The target is the enamine deaminase RidA.

Target sequence: MSDGNGNSSGVERINPPHLAPPTGFSHAVRTTAPGTLVFLAGQTALDSTGRIVGDGIVEQFERALGNLLEVAASAGAGPSDLTKLTVFAVDVADYRHHAKELGRVWKRLVGSDFPAMAVIGASRLWDEEALVEIDGIAVVR

Starting minibinder sequence: SLEKDLEELKKILKNIPGVLKVYIFIFGLGSKLVKIFVFISENAPDKEKLKKKVKKEVKKIEKKHPEWEFEIAFFLQR

Predicted complex (target, then binder):
């Protein structure tokens, strides 16, 4: 499976059957083999000049996730190595309204391997123009 | 199409000796950007020649898609 490195590379995605079926996340992710933990600082839609790019939450999410993926790659982690993410959104209702588009961005950049995730409302992020920030943990083998 | 060309590019790059992994990301919302992450074996004997070969293959695809910006990032893997 060219796609299957997430479950086949010492990571197990655990979704208890008596809990609500997950939508776009895993309830838990457990490493089943030795690996190196990578702690990923929160990323927003910053470009290389330090400006927030994107005129809405979906475009900013795409860019922030792309930045997170590049940070992870600098430590040897690919998209399926993400185990835990937290998404901070200034407007959770806006996030939920765009859930389909956000899901398509996720699938395009990461695929179907879902980390354990939370989406949390924040009154404001460090950069005033930032609508979303994503941090997380990866495991590299 | 861009997507079809990028799938073929990924196959070409993965076959270059010393390339361990390739990820290609399309950022189509707002900016038109393709980012290509290439993981190179730390033990590859001529990393500069390898990087040059990667850049040459990417340039072929970039020329076919002039409205898209392409960026390549190289990462060493032990």
């Amino acid at each position: 499976m060219s796609d299957g490195n997430g479950n086949s590379s010492g990571v197990e995605r655990i979704n208890p059957p008596h809990l609500a079926p997950p939508t776009g996340f895993s309830h838990a992710v457990r490493t089943t083999a030795p690996g190196t933990l990578v702690f990923l600082a929160g990323q927003t839609a910053l470009d290389s000049t330090g400006r927030i790019v994107g005129d809405g939450i979906v475009e900013q999410f795409e860019r922030a996730l792309g930045n997170l993926l590049e940070v992870a790659a600098s430590a040897g982690a690919g998209p399926s190595d993400l185990t835990k993410l937290t998404v901070f959104a200034v407007d959770v209702a806006d996030y939920r309204h765009h859930a389909k588009e956000l899901g398509r961005v996720w699938k395009r950049l990461v695929g179907s391997d879902f980390p354990a995730m939370a989406v949390i409302g924040a009154s404001r992020l460090w950069d005033e123009e930032a609508l979303v920030e994503i941090d997380g943990i990866a495991v590299v083998r | 199409s861009l997507e079809k060309d990028l799938e073929e590019l990924k196959k070409i790059l993965k076959n270059i000796p010393g390339v361990l992994k390739v990820y290609i990301f399309i950022f189509g919302l707002g900016s038109k950007l393709v980012k290509i992450f290439v993981f190179i074996s730390e033990n590859a004997p001529d990393k500069e020649k390898l990087k040059k070969k990667v850049k040459k293959e990417v340039k072929k695809i970039e020329k076919k898609h002039p409205e898209w910006e392409f960026e390549i990032a190289f990462f060493l893997q032990r």

All structures and outcomes here are computed predictions about the binding interface, not measurements.

Binder residue K21, on the first strand, only grazes the target's G76. Would K21R make the binder better?

Prediction: Probably, yes. R21 hydrogen-bonds to the backbone of G76, likely because arginine reaches farther than lysine and offers more donors to this target loop. The swap is kept.

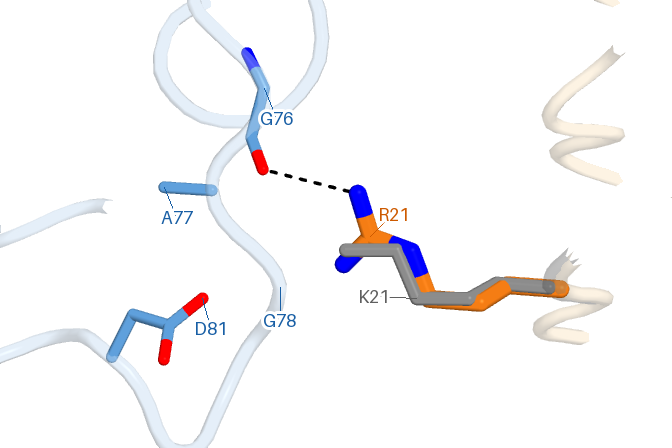
K21R near target G76 and D81, with the old side chain gray, the new one orange and target residues blue. Throughout, dashed lines are the polar contacts of just the one model drawn; some don't hold up in repeat predictions, and the text doesn't count them.

On the binder's first strand, F25 rests against target L69, P79 and L109, while G28, in the following loop, brushes target E62. How does F25S with G28A rate as a modification?

Prediction: Beneficial, most likely. S25 keeps contact with L109 and hydrogen-bonds to its backbone, while A28 makes a backbone hydrogen bond to E62 and lies against target R108. Binder I26 now touches R108 and pairs with it backbone to backbone, and binder Y23 bonds to target S80. A smaller residue at 25 may let the strand settle closer, but neither swap can be credited alone. Both are kept.

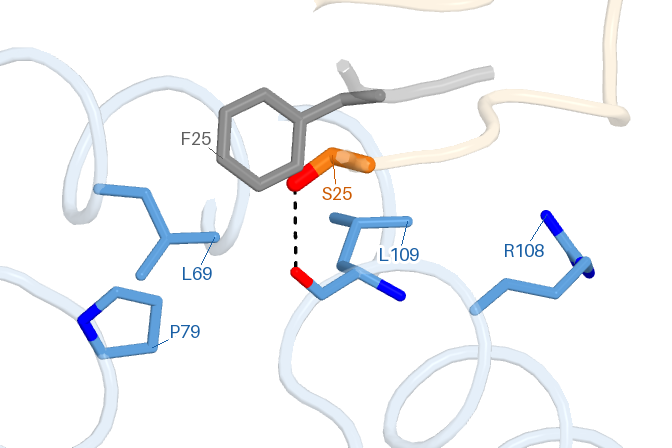
F25S among target L69, P79, R108 and L109.

Binder A28 now bonds through its backbone to target E62 and touches target R108. Should an A28P variant bind worse than the best design so far?

Prediction: Yes, far worse. No reliable binding arrangement emerges. Proline lacks a backbone NH and restricts the chain's shape, either of which may unsettle the loop in this sequence. A28 stays.

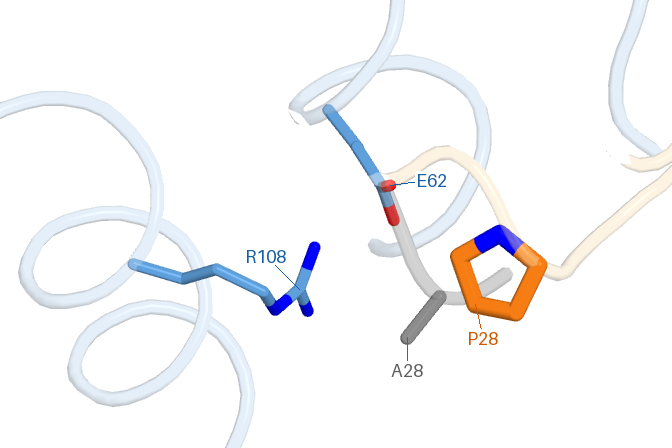
A28P beside target E62 and R108.

Binder I24, on the first strand, skims target R108 and L109. The binder's loop residue L29 covers target V58, E59 and E62, with a backbone hydrogen bond to E62. What is the expected outcome of I24Q with L29R?

Prediction: Probably much diminished binding. Q24 remains peripheral, and R29 keeps leucine's contacts while adding a salt bridge to target E101. Binder Y23 loses its bond to target S80, but the contacts do not readily explain so large a drop. Both swaps are discarded.

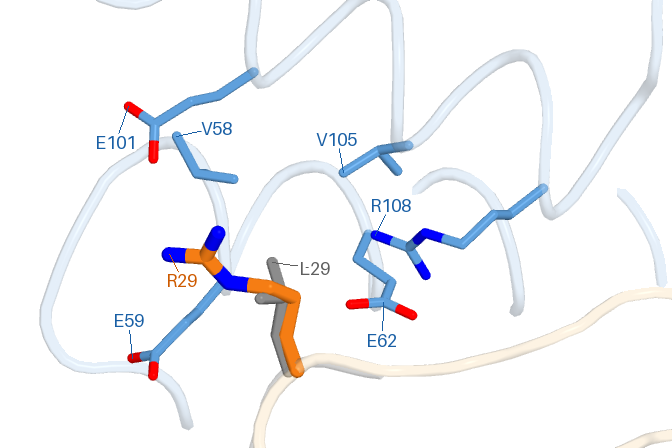
L29R with target V58, E59, E62 and E101.

K35, on the binder's second strand, forms a salt bridge with target E70. How would you characterise the effect of K35L?

Prediction: Unfavourable, with binding expected to suffer. L35 still touches E70, as binder F37 now does, but the charge pair is gone. Nonpolar contact seems a poor substitute beside a carboxylate, and K35 stays.

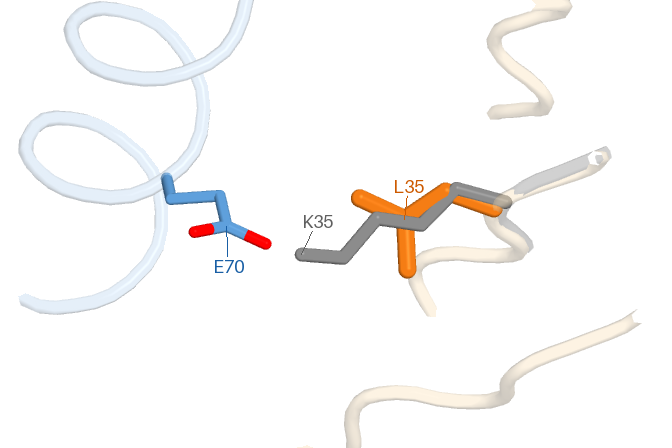
K35L next to target E70.

Binder A28 contacts target E62 and R108, and F75, on the binder's third strand, sits against A73 and S74 of a target helix. Would A28P with F75Y improve the binder?

Prediction: Probably not; it looks far worse. The binder cannot be placed with confidence. A28P alone already had this effect, so the variant says little about tyrosine at 75. Neither swap is kept.

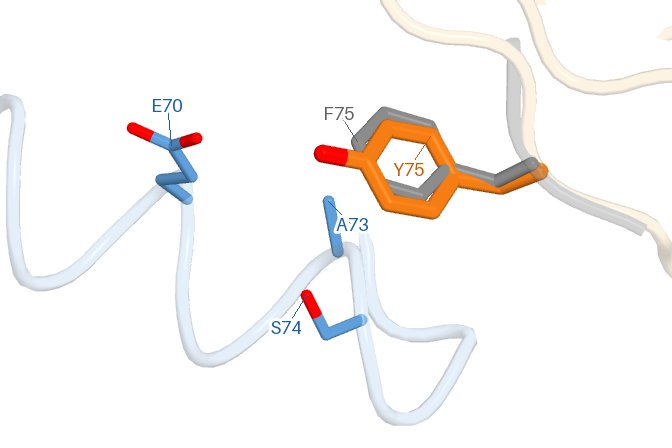
F75Y near target E70, A73 and S74.

On the binder's second strand, F37 lies against target L69 and A73, and F39 against target A73, G76 and A77. How would you rate F37I with F39R?

Prediction: Very harmful, most likely. No dependable complex is modelled. The two rings plausibly provide a broad cover for these mostly small, nonpolar residues that a branched side chain and a charged one cannot match. Their separate roles are unresolved, and both phenylalanines stay.

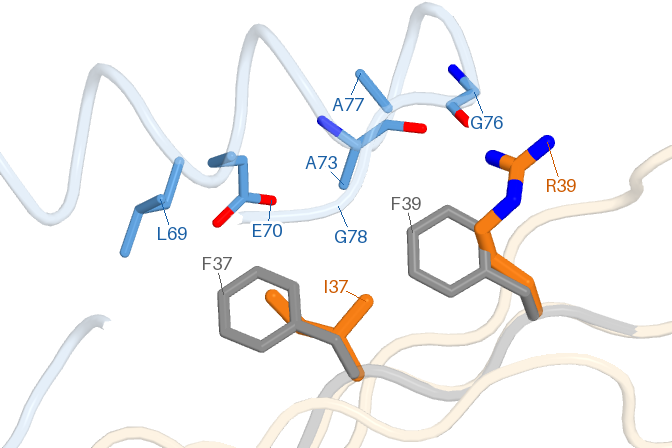
F37I and F39R, laid onto the earlier design's pose, with target L69, A73, G76 and A77.

Binder S25 bonds to the backbone of target L109, and binder A28 contacts target E62 and R108. Should S25F with A28P bind worse than the best design so far?

Prediction: No, about the same. F25 again meets target L69, P79 and L109, and P28 touches R108 without bonding to E62. Binder I26 loses its packing and backbone pairing with R108, and binder Y23 its bond to target S80. Proline is costly alongside S25 yet tolerated alongside F25, which suggests that the ring offers a hold less dependent on backbone geometry. With no gain, the pair is set aside.

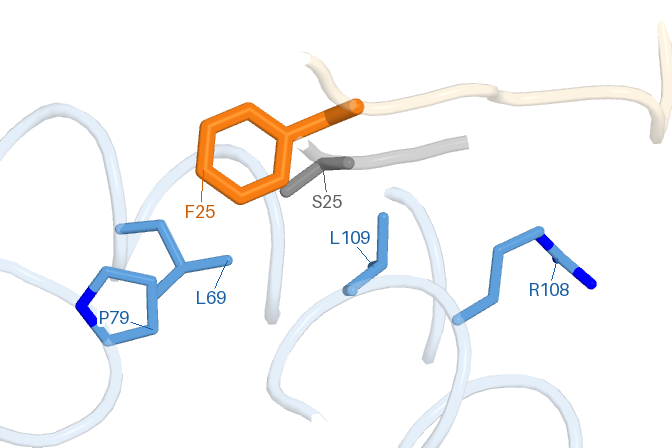
S25F facing target L69, P79, R108 and L109.

The binder's first-strand F27 nestles against target E62, G66 and L109, and its F75 covers target A73 and S74. What outcome is expected from F27H with F75L?

Prediction: Probably diminished binding. H27 retains only L109, L75 retains only A73, and binder F37 loses target L69. Both replacements are smaller and histidine is more polar, so thinner packing is a likely cause. Neither is kept.

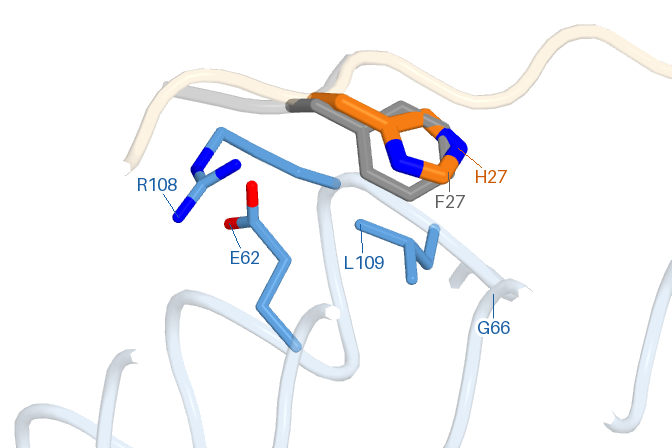
F27H with target E62, G66 and L109.

In the best design so far, binder R21 forms a salt bridge with target D81. How is the effect of R21Y best characterised?

Prediction: Unfavourable, as modelled binding weakens. Y21 leans on target P79, but the salt bridge disappears, along with the bond from binder Y23 to target S80. A positive charge appears to suit this spot better than a ring, and R21 stays.

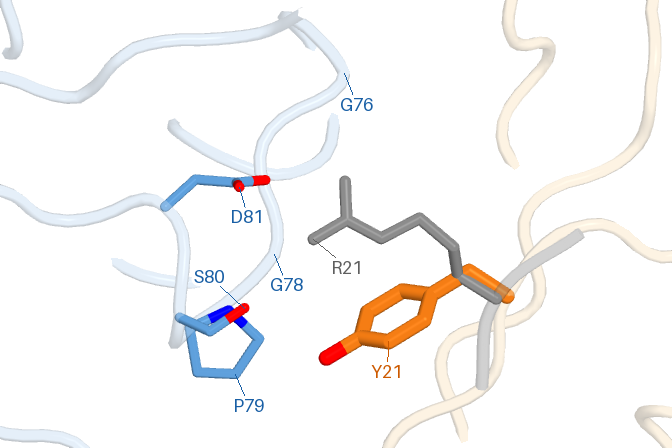
R21Y near target P79, S80 and D81.

On the binder's first strand, Y23 rests on target G78 and P79 and bonds to S80, while F27 meets target E62, G66 and L109. Would Y23V with F27Y make the binder better?

Prediction: Probably not; it looks far worse. V23 reaches only P79, whereas Y27 keeps the same neighbours. Valine may be too short to span the target loop, though the new hydroxyl at 27 could share the blame. Both swaps are dropped.

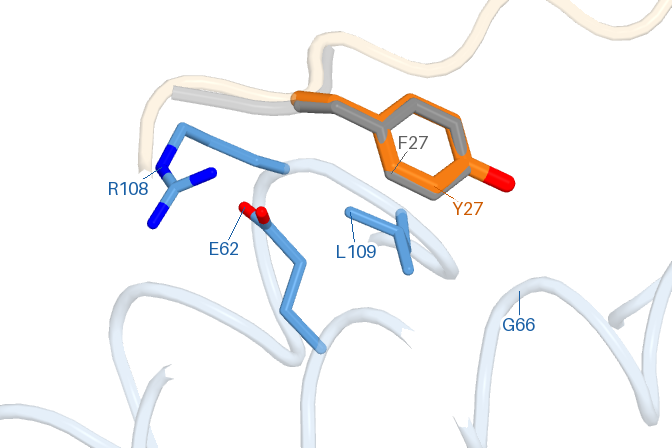
F27Y beside target E62, G66, R108 and L109.

In the binder's loop, L29 contacts target V58, E59 and E62, and G30 hardly reaches E59. How does L29E with G30S rate?

Prediction: Beneficial, most likely. E29 keeps those contacts, including the backbone bond to E62, and adds contact with target V105 and a salt bridge to target R108. S30 only skims E59 and E62. The gains may outweigh both the nearby like charge of E62 and the loss of one hydrogen bond from binder I26 to R108, although the two swaps are not tested apart. Both are carried forward.

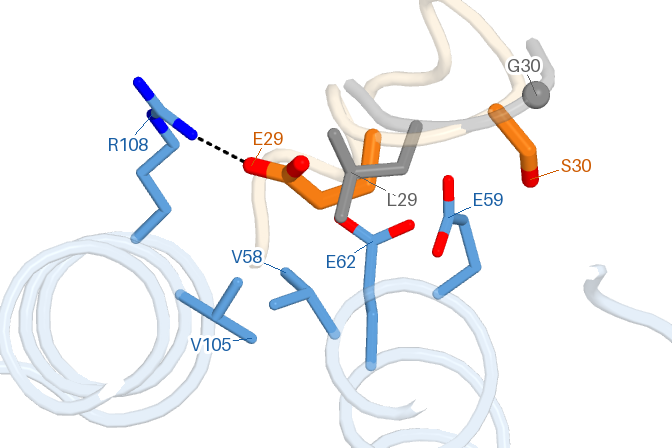
L29E and G30S with target V58, E59, E62, V105 and R108.

Binder R21 pairs with target D81, while binder S30 lightly touches target E59 and E62. What is the expected outcome of R21H with S30Y?

Prediction: Probably much weaker binding. H21 has no lasting contact with the target. Y30 gains a backbone bond to E62, and binder I26 regains its lost bond to target R108. Shorter, mostly neutral histidine seems unable to replace arginine, but tyrosine's bulk might also matter. Neither swap is kept.

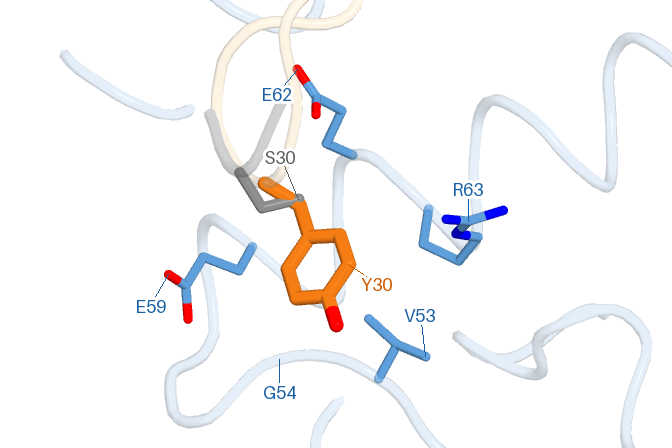
S30Y near target E59, E62 and R63.

Binder Y23 lies over target G78 and P79, and binder A28 engages target E62 and R108. How would you characterise Y23V with A28G?

Prediction: Strongly unfavourable, with binding expected to fall sharply. The binder docks differently, leaving V23 against target R108 and L109 and G28 just brushing target E59. Trimming side chains at both ends of this stretch may remove what holds it in register. The variant is discarded.

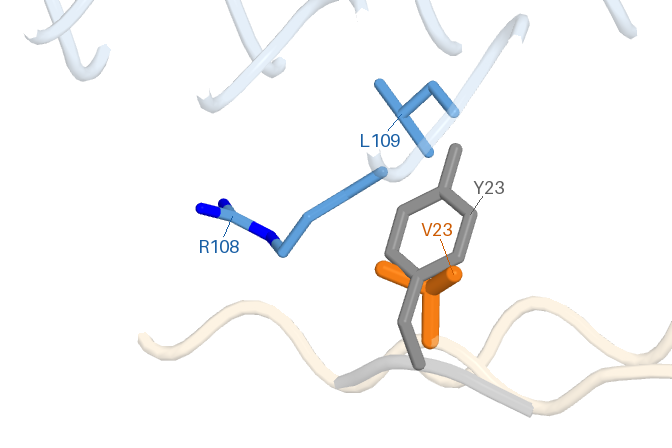
Y23V with target R108 and L109, the old binder laid onto the new pose.

Binder F27 sits against target E62, G66 and L109, and binder E29 touches target V58, E59, E62 and V105 while pairing with R108. Should F27V with E29L bind worse than the best design so far?

Prediction: Yes, far worse. V27 reaches only E62, and L29 gives up V105 and the salt bridge. Binder S30 gains hydrogen bonds to E62, while binder Q77 loses one to the backbone of target G76. Leucine at 29 served in earlier designs, so losing the ring plausibly adds much of the cost. Both swaps are dropped.

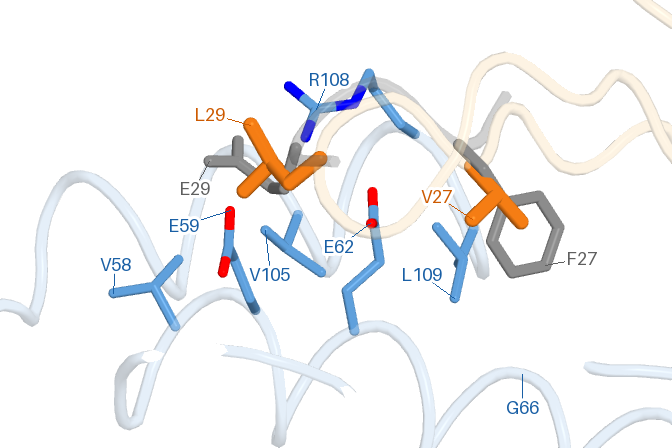
F27V and E29L among target E62, G66, V105, R108 and L109.

The ring of binder F27 contacts target E62, G66 and L109. Would F27Y on its own improve the binder?

Prediction: Probably not; it looks worse. Y27 touches the same residues, so the contacts do not explain the loss. Perhaps the hydroxyl is crowded or lacks a partner between the target's helices. F27 stays.

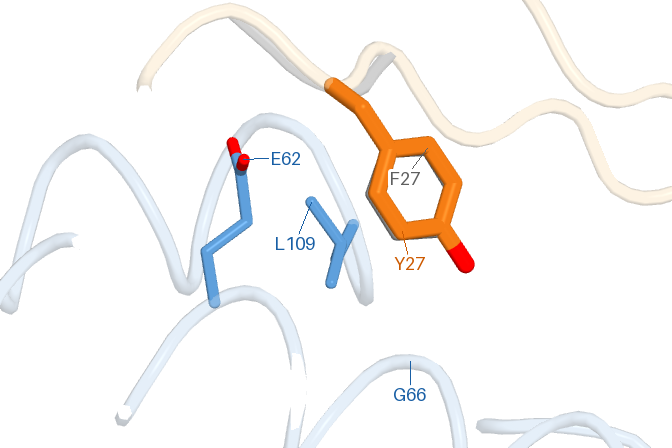
F27Y against target E62, G66 and L109.

L20, on the binder's first strand, makes no consistent contact with the target. How would you rate L20K?

Prediction: Neutral, most likely. K20 also finds no stable partner, which probably explains the tolerance. Binder Q77 loses its bond to target G76 at no evident cost. The swap is not adopted.

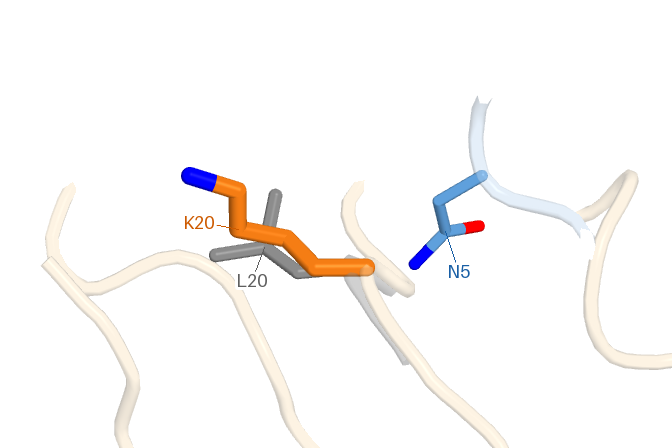
L20K with target N5.

Binder A28 bonds to target E62 and touches R108, while binder F75 rests on target A73 and S74. Should A28D with F75Q bind worse than the best design so far?

Prediction: Yes, much worse. No trustworthy docking is found. Aspartate may be repelled by E62, and glutamine may cover the helix poorly, but the two effects cannot be separated. Neither swap is kept.

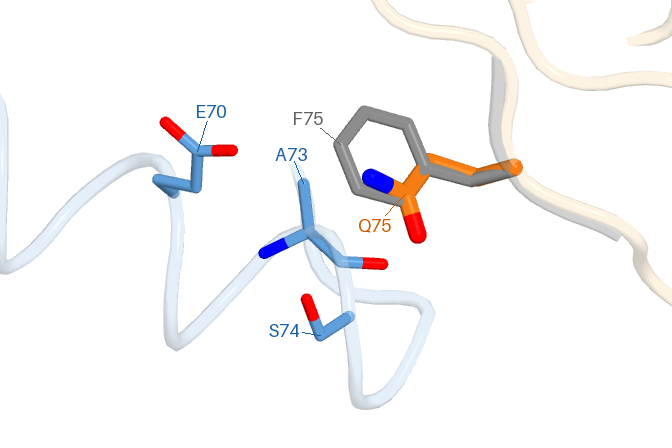
F75Q, laid onto the earlier design's pose, with target E70, A73 and S74.

Binder F39 covers target A73, G76 and A77, and binder F75 covers A73 and S74. What outcome is expected from F39M with F75L?

Prediction: Probably diminished binding. M39 merely grazes G76, L75 holds only A73, and binder Q77 moves its hydrogen bond from the backbone of G76 to that of target R141. Both replacements are hydrophobic, so the size or flatness of at least one ring seems to matter. The phenylalanines stay.

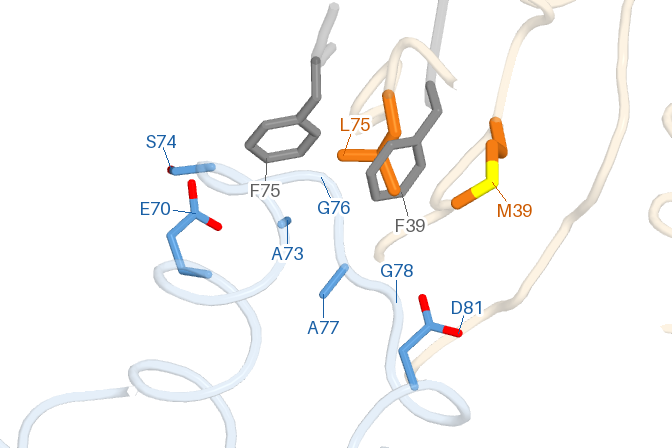
F39M and F75L with target A73, S74, G76 and A77.

The best design overall carries K21R, F25S, G28A, L29E and G30S. It is predicted to bind far better than the starting design, and its interface is modelled with confidence.

Final sequence: SLEKDLEELKKILKNIPGVLRVYISIFAESSKLVKIFVFISENAPDKEKLKKKVKKEVKKIEKKHPEWEFEIAFFLQR

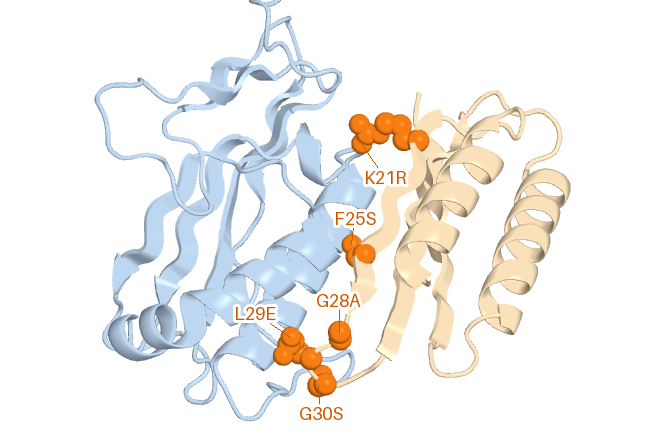
The whole final complex, with the target pale blue, the binder pale orange and side chains that differ from the start as orange spheres.

Against RidA, the predictions favour a binder sheet with an aromatic face: Y23 over target G78 and P79, F27 against target E62, G66 and L109, and F37, F39 and F75 around target A73. Of these, only F27 is swapped alone, and even tyrosine serves less well there. They also favour positive side chains at binder positions 21 and 35, opposite target D81 and E70, and glutamate at 29, introduced together with S30, opposite target R108.

Small residues at binder positions 25 and 28, serine and alanine, are favoured as a pair, accompanying hydrogen bonds to target L109 and E62 and backbone pairing between binder I26 and target R108. The predictions argue against shrinking the rings at binder positions 23, 27, 37, 39 and 75, giving up the salt bridges to target D81 and E70, or placing proline at 28 while 25 is serine.